The target is an acyl-CoA thioesterase from Actinomycetes, a type of enzyme that hydrolyses acyl-CoA thioesters. The site is a surface of strands and neighbouring loops, where charged side chains surround nonpolar patches.

Target sequence: MSSSVHGEPRIRVPLRWRDLDHQGHVYHATMLTLLDEARTQWLSESIGVQSADTYVVARIEIDYLAEVTMECQEIEVTFGVSRVGRRSITTDELVTSPDGVELARAAVVVVLWDRDGHHSRELTATERTRAQQWLPTNSEVEFHA

Starting antibody Fv: VH: QVQLVQSGAELKKPGSSVKVSCKASGYKFKLYAMNWVKQAPGQGLEWIGRITARNDKTHYNQDFKDKATLTVDKSTNTAYMELSSLRSEDTAVYYCARQYSIGLEDWGQGTLVTVSS VL: DIQMTQSPSTLSASVGDRVTITCKASENVFLLLSWYQQKPGKAPKLLIYGIPFLHTGVPSRFSGSGSGTDFTLTISSLQPDDFATYYCGQSSNQTTTFGQGTKVEVK

Modelled complex:
Amino acid sequence: MSSSVHGEPRIRVPLRWRDLDHQGHVYHATMLTLLDEARTQWLSESIGVQSADTYVVARIEIDYLAEVTMECQEIEVTFGVSRVGRRSITTDELVTSPDGVELARAAVVVVLWDRDGHHSRELTATERTRAQQWLPTNSEVEFHA
Amino acid sequence: QVQLVQSGAELKKPGSSVKVSCKASGYKFKLYAMNWVKQAPGQGLEWIGRITARNDKTHYNQDFKDKATLTVDKSTNTAYMELSSLRSEDTAVYYCARQYSIGLEDWGQGTLVTVSS
Amino acid sequence: DIQMTQSPSTLSASVGDRVTITCKASENVFLLLSWYQQKPGKAPKLLIYGIPFLHTGVPSRFSGSGSGTDFTLTISSLQPDDFATYYCGQSSNQTTTFGQGTKVEVK
Repeated sequence: MSSSVHGEPRIRVPLRWRDLDHQGHVYHATMLTLLDEARTQWLSESIGVQSADTYVVARIEIDYLAEVTMECQEIEVTFGVSRVGRRSITTDELVTSPDGVELARAAVVVVLWDRDGHHSRELTATERTRAQQWLPTNSEVEFHA
Repeated sequence: QVQLVQSGAELKKPGSSVKVSCKASGYKFKLYAMNWVKQAPGQGLEWIGRITARNDKTHYNQDFKDKATLTVDKSTNTAYMELSSLRSEDTAVYYCARQYSIGLEDWGQGTLVTVSS
Repeated sequence: DIQMTQSPSTLSASVGDRVTITCKASENVFLLLSWYQQKPGKAPKLLIYGIPFLHTGVPSRFSGSGSGTDFTLTISSLQPDDFATYYCGQSSNQTTTFGQGTKVEVK
């Protein structure tokens, strides 16, 4: 039985004092590290990419929309999928505080990686099937005969 | 379990004011924002504003900037909306709604405010 | 401010029909698009957030799709419980705006 139901799109990342710079803010480069923590978890749970060494990030576009301080205590990253390629997945990543303040928006190109061969690899059938379930396209658009 | 319980219906005269309460339970009140939404009879939803319970920061719909005042009492986990200088077009059901991430996940039962002479 | 335009305003349908409601934003709203259901005399309920993601307890016959500015709510097989008014809502730029609503009523 096939289902269009995707997994949980929201990953929470607690902030630690070590995540703050000397002015008490999350430094822009540290934000990328927090996103990577969330993305690794999301890929494992939702797509089936089992470890961080089986993908690489090829491109990140990010807009920083508000300061992040320890007042948040944690951030929440909401994942969407905008494209599924042969060797890649493009994500949309929305960063919010618990009370709904929009902190950052990112678009990320994730390329699947063959660690032993030191090159990109194709998505497995399972990875492709799961990733396609995350696409926001209308499922009735296609008639499969 | 999250609950938002609003104060009862109000009948008011033009020119007066009203303060609607929204008592929250079942979550850490200080961690989330409370939104207020107007629905006039037979009409759609109109966002009034939100208040972030952690720091009392407010954002208002421009149309309500001089009409509504949003506050919170963190000791009682209660949000308030005060409407001033009431007129007949302020007759509506007013909802409080907790913002969880990017959606208004939990809604109060609504408070009918009727303004008539 | 971001304007949200829904169509149609009213839709007559029968149980079992496929129902499609559209929502257009005046600018890109990223993932910050949600859908709400409201029955007469009741508060709205969140159905869908983040474009396609079903809120807890929402039946799988509901689906959301779209991106950027153009969004669609679909009910694959309308049930008696689904006669209601539906609103899209966006939460970009620290504000919330709603579409004007779509009433789904018995044909």

HC and LC mark the binder's heavy and light chains, each numbered sequentially. All structures and binding effects here are computed estimates that only experiments could confirm. The parent is the best design so far.

## Design 1: HC position 33

HC Ala33, in CDR-H1, rests against target Asp99. Would you expect HC p.Ala33Ile to help this binder engage the target?

No, it is predicted to hinder engagement severely. No reliable complex emerges, perhaps because a branched side chain needs more room than this target loop leaves.

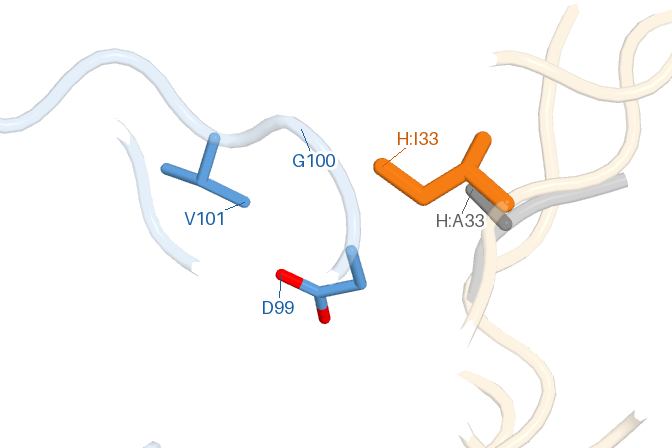
HC p.Ala33Ile, with the old side chain gray, the new one orange, and target Asp99, Gly100 and Val101 blue. In every panel, a dashed line is a polar contact in that particular model; the text follows the consensus of the predictions, so the two can differ.

## Design 2: LC position 49

LC Tyr49, a framework residue, lies against target Pro9 and Arg10 and hydrogen-bonds to the arginine. Is the LC p.Tyr49Pro variant going to bind worse?

Yes, far worse by prediction, with no dependable placement. Proline lacks the aromatic ring and hydroxyl that probably secure this contact, and it may also distort the backbone.

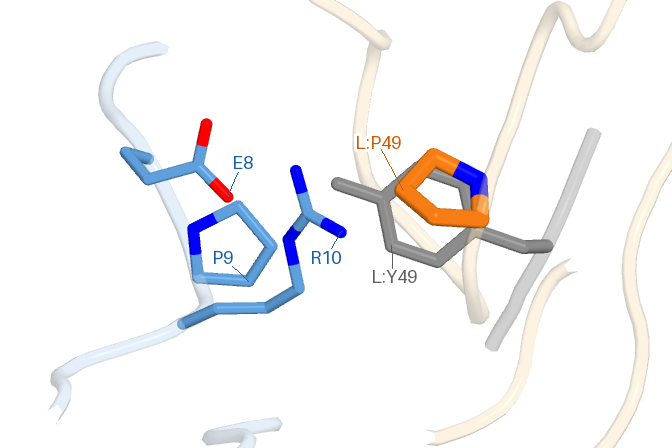
LC p.Tyr49Pro beside target Glu8, Pro9 and Arg10.

## Design 3: LC position 30

LC Phe30, in CDR-L1, nestles among target Asp92, Glu93, Leu94 and Arg105. How does LC p.Phe30Tyr change affinity?

It lowers predicted affinity sharply and leaves the binding mode uncertain. Tyrosine adds only a hydroxyl, which suggests a snug fit with little tolerance for extra bulk or polarity.

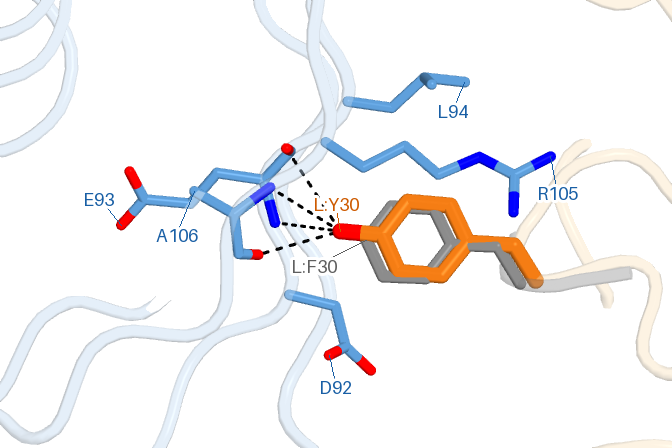
LC p.Phe30Tyr among target Asp92, Glu93, Leu94 and Arg105.

## Design 4: HC position 102

HC Ile102, in CDR-H3, meets target Leu94. Is the HC p.Ile102Lys variant predicted to bind more strongly?

No, it is predicted to bind much more weakly, and no convincing arrangement is found. A likely cost is putting a charge where nonpolar side chains had shielded each other from water.

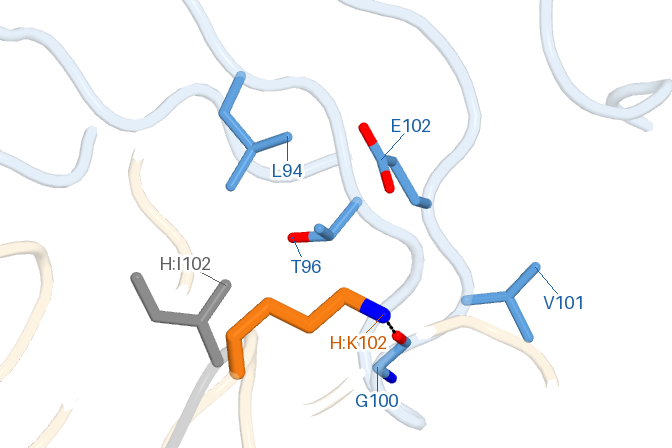
HC p.Ile102Lys near target Leu94, Thr96 and Glu102.

## Design 5: HC position 101

HC Ser101, also in CDR-H3, hydrogen-bonds to target Glu76. How does HC p.Ser101Arg stack up against the parent?

Far behind on computed binding, without a trustworthy structure. Arginine could pair with glutamate in principle, but it is probably too long for a gap that serine already spans.

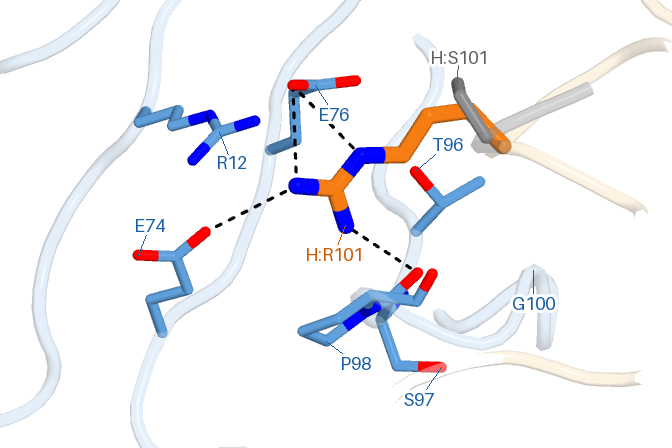
HC p.Ser101Arg near target Arg12, Glu74 and Glu76.

## Design 6: LC position 32

LC Leu32, in CDR-L1, touches target Leu94. Would you expect LC p.Leu32Ile to help engagement?

No, modelled engagement is weaker. Isoleucine still touches target Leu94 and also reaches Glu102, so the contacts do not explain the loss.

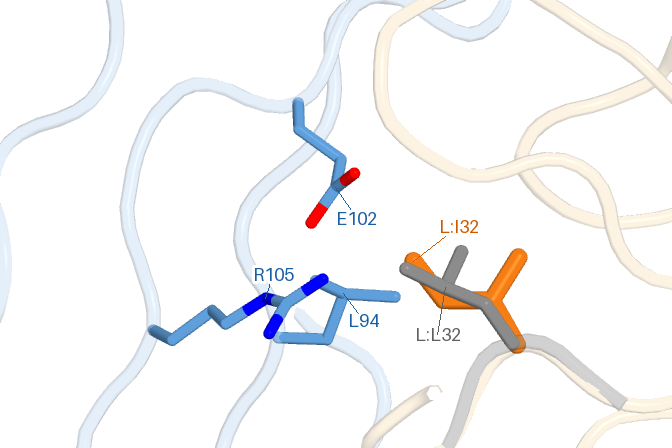
LC p.Leu32Ile beside target Leu94, Glu102 and Arg105.

## Design 7: LC positions 28 and 30

In CDR-L1, LC Asn28 only grazes target Arg105, while LC Phe30 covers that residue and the stretch from Asp92 to Leu94. Is a variant combining LC p.Asn28Arg and LC p.Phe30Gly going to bind worse?

Yes, predicted binding is much worse, and the complex is unresolved. Losing the ring is a plausible cause, as is repulsion from target Arg105, but the edits cannot be separated.

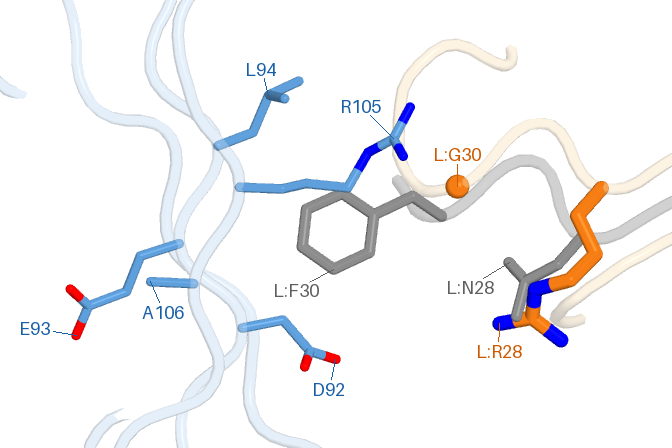
LC p.Asn28Arg and LC p.Phe30Gly near target Asp92, Leu94 and Arg105.

## Design 8: HC position 101

The parent still has HC Ser101 bonded to target Glu76. What does HC p.Ser101Trp do to affinity?

Computed affinity falls steeply, with no credible binding geometry. Tryptophan and arginine differ chemically but are both large, which points to limited space here.

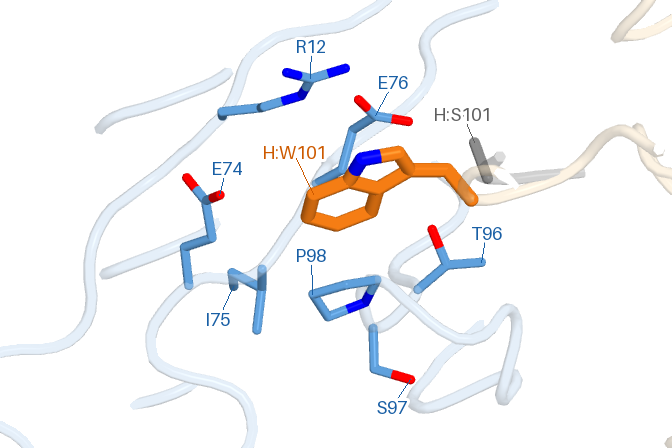
HC p.Ser101Trp near target Glu74, Glu76 and Pro98.

## Design 9: LC position 49

LC Tyr49 still sits against target Pro9 and bonds to Arg10. Is LC p.Tyr49Gln predicted to strengthen binding?

No, the prediction is far weaker binding and an unsettled interface. Glutamine can hydrogen-bond and is easier on the backbone than proline, so the missing ring may be what both variants suffer from.

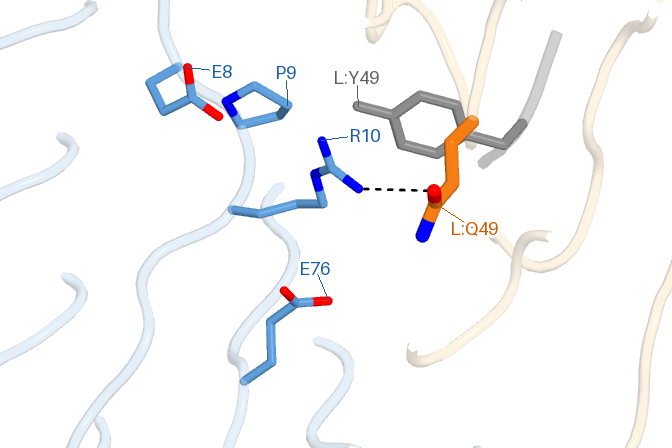
LC p.Tyr49Gln near target Pro9, Arg10 and Glu76.

## Design 10: LC positions 30 and 31

LC Phe30 and its CDR-L1 neighbour Leu31 both contact target Asp92 and Leu94, and LC Leu31 also meets target Thr78. How does LC p.Phe30Asp with LC p.Leu31Tyr compare with the parent?

It trails badly in predicted binding and cannot be placed reliably. An acid near target Asp92 may be repelled, and tyrosine may crowd the strands, though neither effect is isolated.

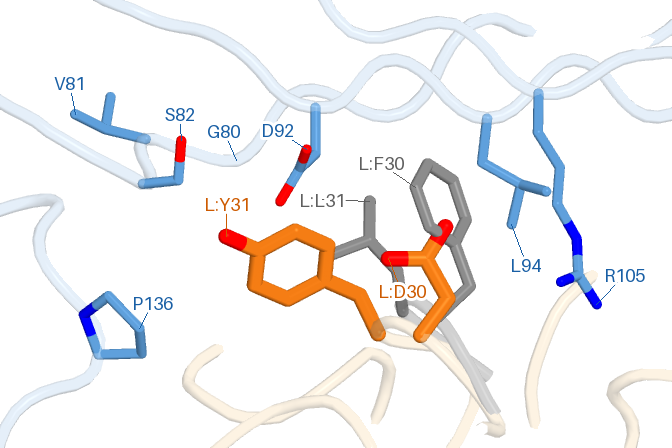
LC p.Phe30Asp and LC p.Leu31Tyr, overlaid on the parent's pose, near target Asp92, Leu94 and Arg105.

## Design 11: HC position 100 and LC position 52

HC Tyr100, in CDR-H3, leans on target Arg10 and Arg12, hydrogen-bonding to the latter. LC Pro52, in CDR-L2, just brushes target His6 and Pro136. Would you expect HC p.Tyr100Arg with LC p.Pro52Ile to help engagement?

Yes, the pair is predicted to help, and this design becomes the parent. HC Arg100 forms a salt bridge with target Glu76 and still touches Arg10, while LC Ile52 fits against target His6, Trp134 and Pro136. These gains apparently outweigh placing a positive charge near target Arg10 and Arg12 and losing LC Leu31's contact with target Leu94. Neither edit can be credited alone.

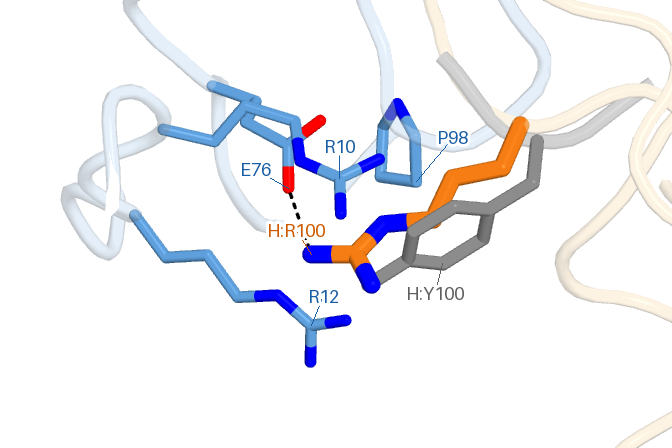
HC p.Tyr100Arg among target Arg10, Arg12, Glu76 and Pro98.

## Design 12: LC position 30

In the new parent, LC Phe30 still contacts target Asp92, Glu93, Leu94 and Arg105. Is LC p.Phe30Gln going to make binding worse?

Yes, it is computed to be far worse. Glutamine keeps only target Arg105, to which it hydrogen-bonds. LC contacts with target Asp92 and His6 disappear, as does a hydrogen bond to target Arg10. HC Arg50 gains bonds to target Asp99 and HC Leu31 reaches target Gln73, evidently without compensating. As before, this position seems to need a nonpolar ring.

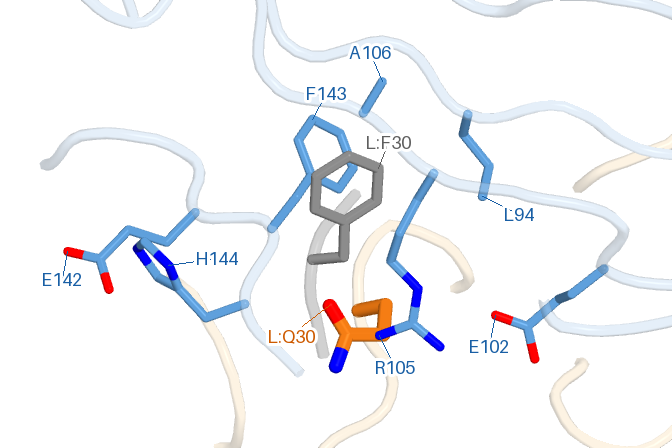
LC p.Phe30Gln near target Leu94, Glu102 and Arg105.

## Design 13: LC position 53

LC Phe53, in CDR-L2, lies against target His6, Pro9 and Trp134. Is the LC p.Phe53Asn variant predicted to bind more strongly?

Yes, its modelled binding is stronger, and the edit is carried forward. Asparagine gives up target Trp134 but keeps Pro9 and hydrogen-bonds to His6. With LC Ile52 already covering the tryptophan, a small polar partner for the histidine may be worth more than a ring.

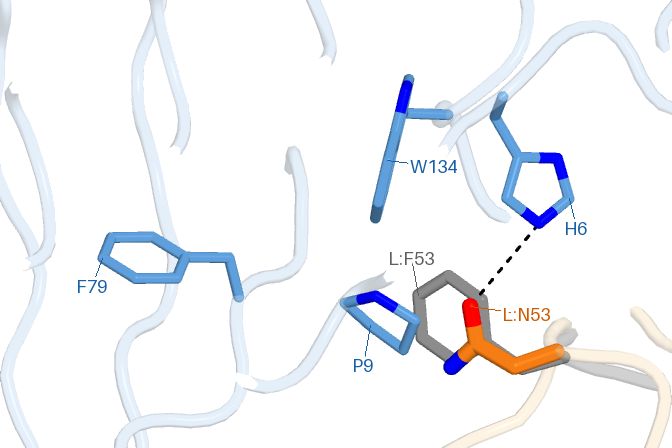
LC p.Phe53Asn beside target His6, Pro9 and Trp134.

## Design 14: LC position 31

LC Leu31 now rests against target Asp92. How does LC p.Leu31Asp change affinity?

Expected affinity drops greatly, and no clear complex forms. Repulsion between neighbouring carboxylates is a likely reason, along with the loss of nonpolar surface.

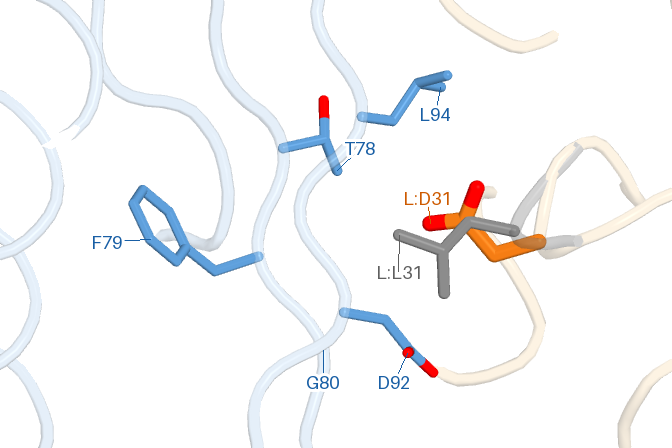
LC p.Leu31Asp, overlaid on the parent's pose, near target Thr78, Asp92 and Leu94.

## Design 15: HC position 31

HC Leu31, in CDR-H1, shares a backbone hydrogen bond with target Asp99. Where does HC p.Leu31Lys stand against the parent?

Ahead on predicted binding, so it becomes the parent. In place of the old bond, lysine makes a salt bridge with target Glu74 and lies along Pro98, which probably offsets the nearby positive charge of target Arg12. Backbone hydrogen bonds also appear from HC Ser101 to target Pro98 and from LC Leu54 to target Ser4.

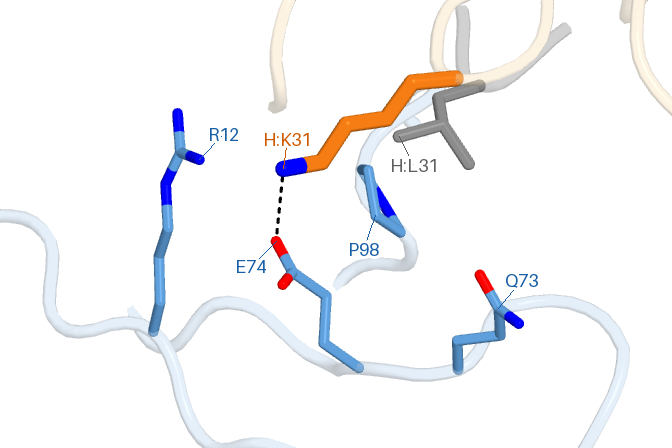
HC p.Leu31Lys among target Arg12, Gln73, Glu74 and Pro98.

## Design 16: HC position 99

HC Gln99, in CDR-H3, skims target Pro98, Asp99 and Gly100. Would you expect HC p.Gln99Leu to help engagement?

No, computed engagement is about the same, and the parent stays. Leucine remains at the fringe of that loop, which may be why it matters little. Elsewhere, LC Leu31 regains target Thr78, while HC Arg100 loses its packing against target Arg10.

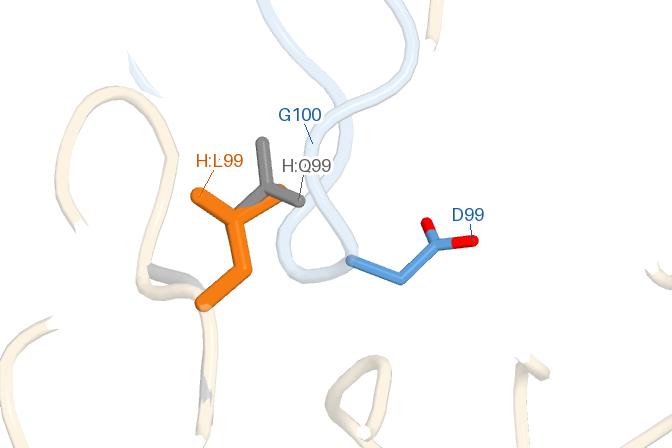
HC p.Gln99Leu near target Asp99 and Gly100.

## What the target wants

The best overall is design 15, which carries HC p.Leu31Lys, HC p.Tyr100Arg, LC p.Pro52Ile and LC p.Phe53Asn. It is predicted to bind far better than the start, through a confidently modelled interface.

Final sequence: VH: QVQLVQSGAELKKPGSSVKVSCKASGYKFKKYAMNWVKQAPGQGLEWIGRITARNDKTHYNQDFKDKATLTVDKSTNTAYMELSSLRSEDTAVYYCARQRSIGLEDWGQGTLVTVSS VL: DIQMTQSPSTLSASVGDRVTITCKASENVFLLLSWYQQKPGKAPKLLIYGIINLHTGVPSRFSGSGSGTDFTLTISSLQPDDFATYYCGQSSNQTTTFGQGTKVEVK

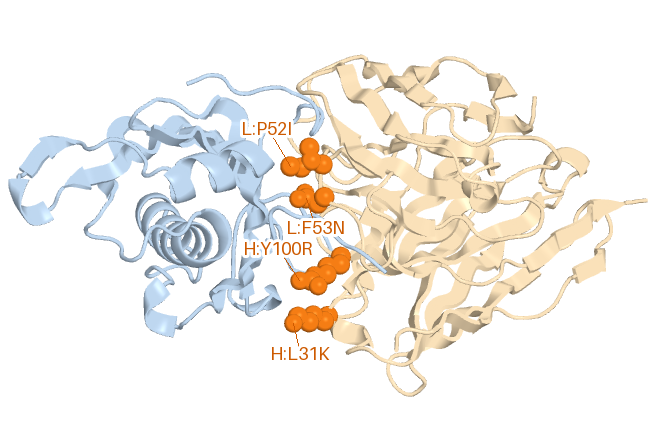
The whole final complex, with the target pale blue, the binder pale orange and side chains that differ from the start as orange spheres.

The predictions favor nonpolar cover over the strand from target Asp92 to Leu94, supplied by LC Phe30, Leu31 and Leu32 and HC Ile102. They also favor LC Tyr49 against target Pro9 and Arg10, and small side chains at HC Ala33 and Ser101. Around these, the preferred design has long basic residues, HC Lys31 and Arg100, reaching target Glu74 and Glu76, with nonpolar LC Ile52 and polar LC Asn53 beside target His6. The evidence for HC Arg100 and LC Ile52 applies to the pair.

The predictions argue against bulk at HC positions 33 and 101, charge at HC position 102 or LC position 31, and replacing LC Phe30 or Tyr49. Near target Leu94, even an added hydroxyl or a shifted methyl branch weakens computed binding.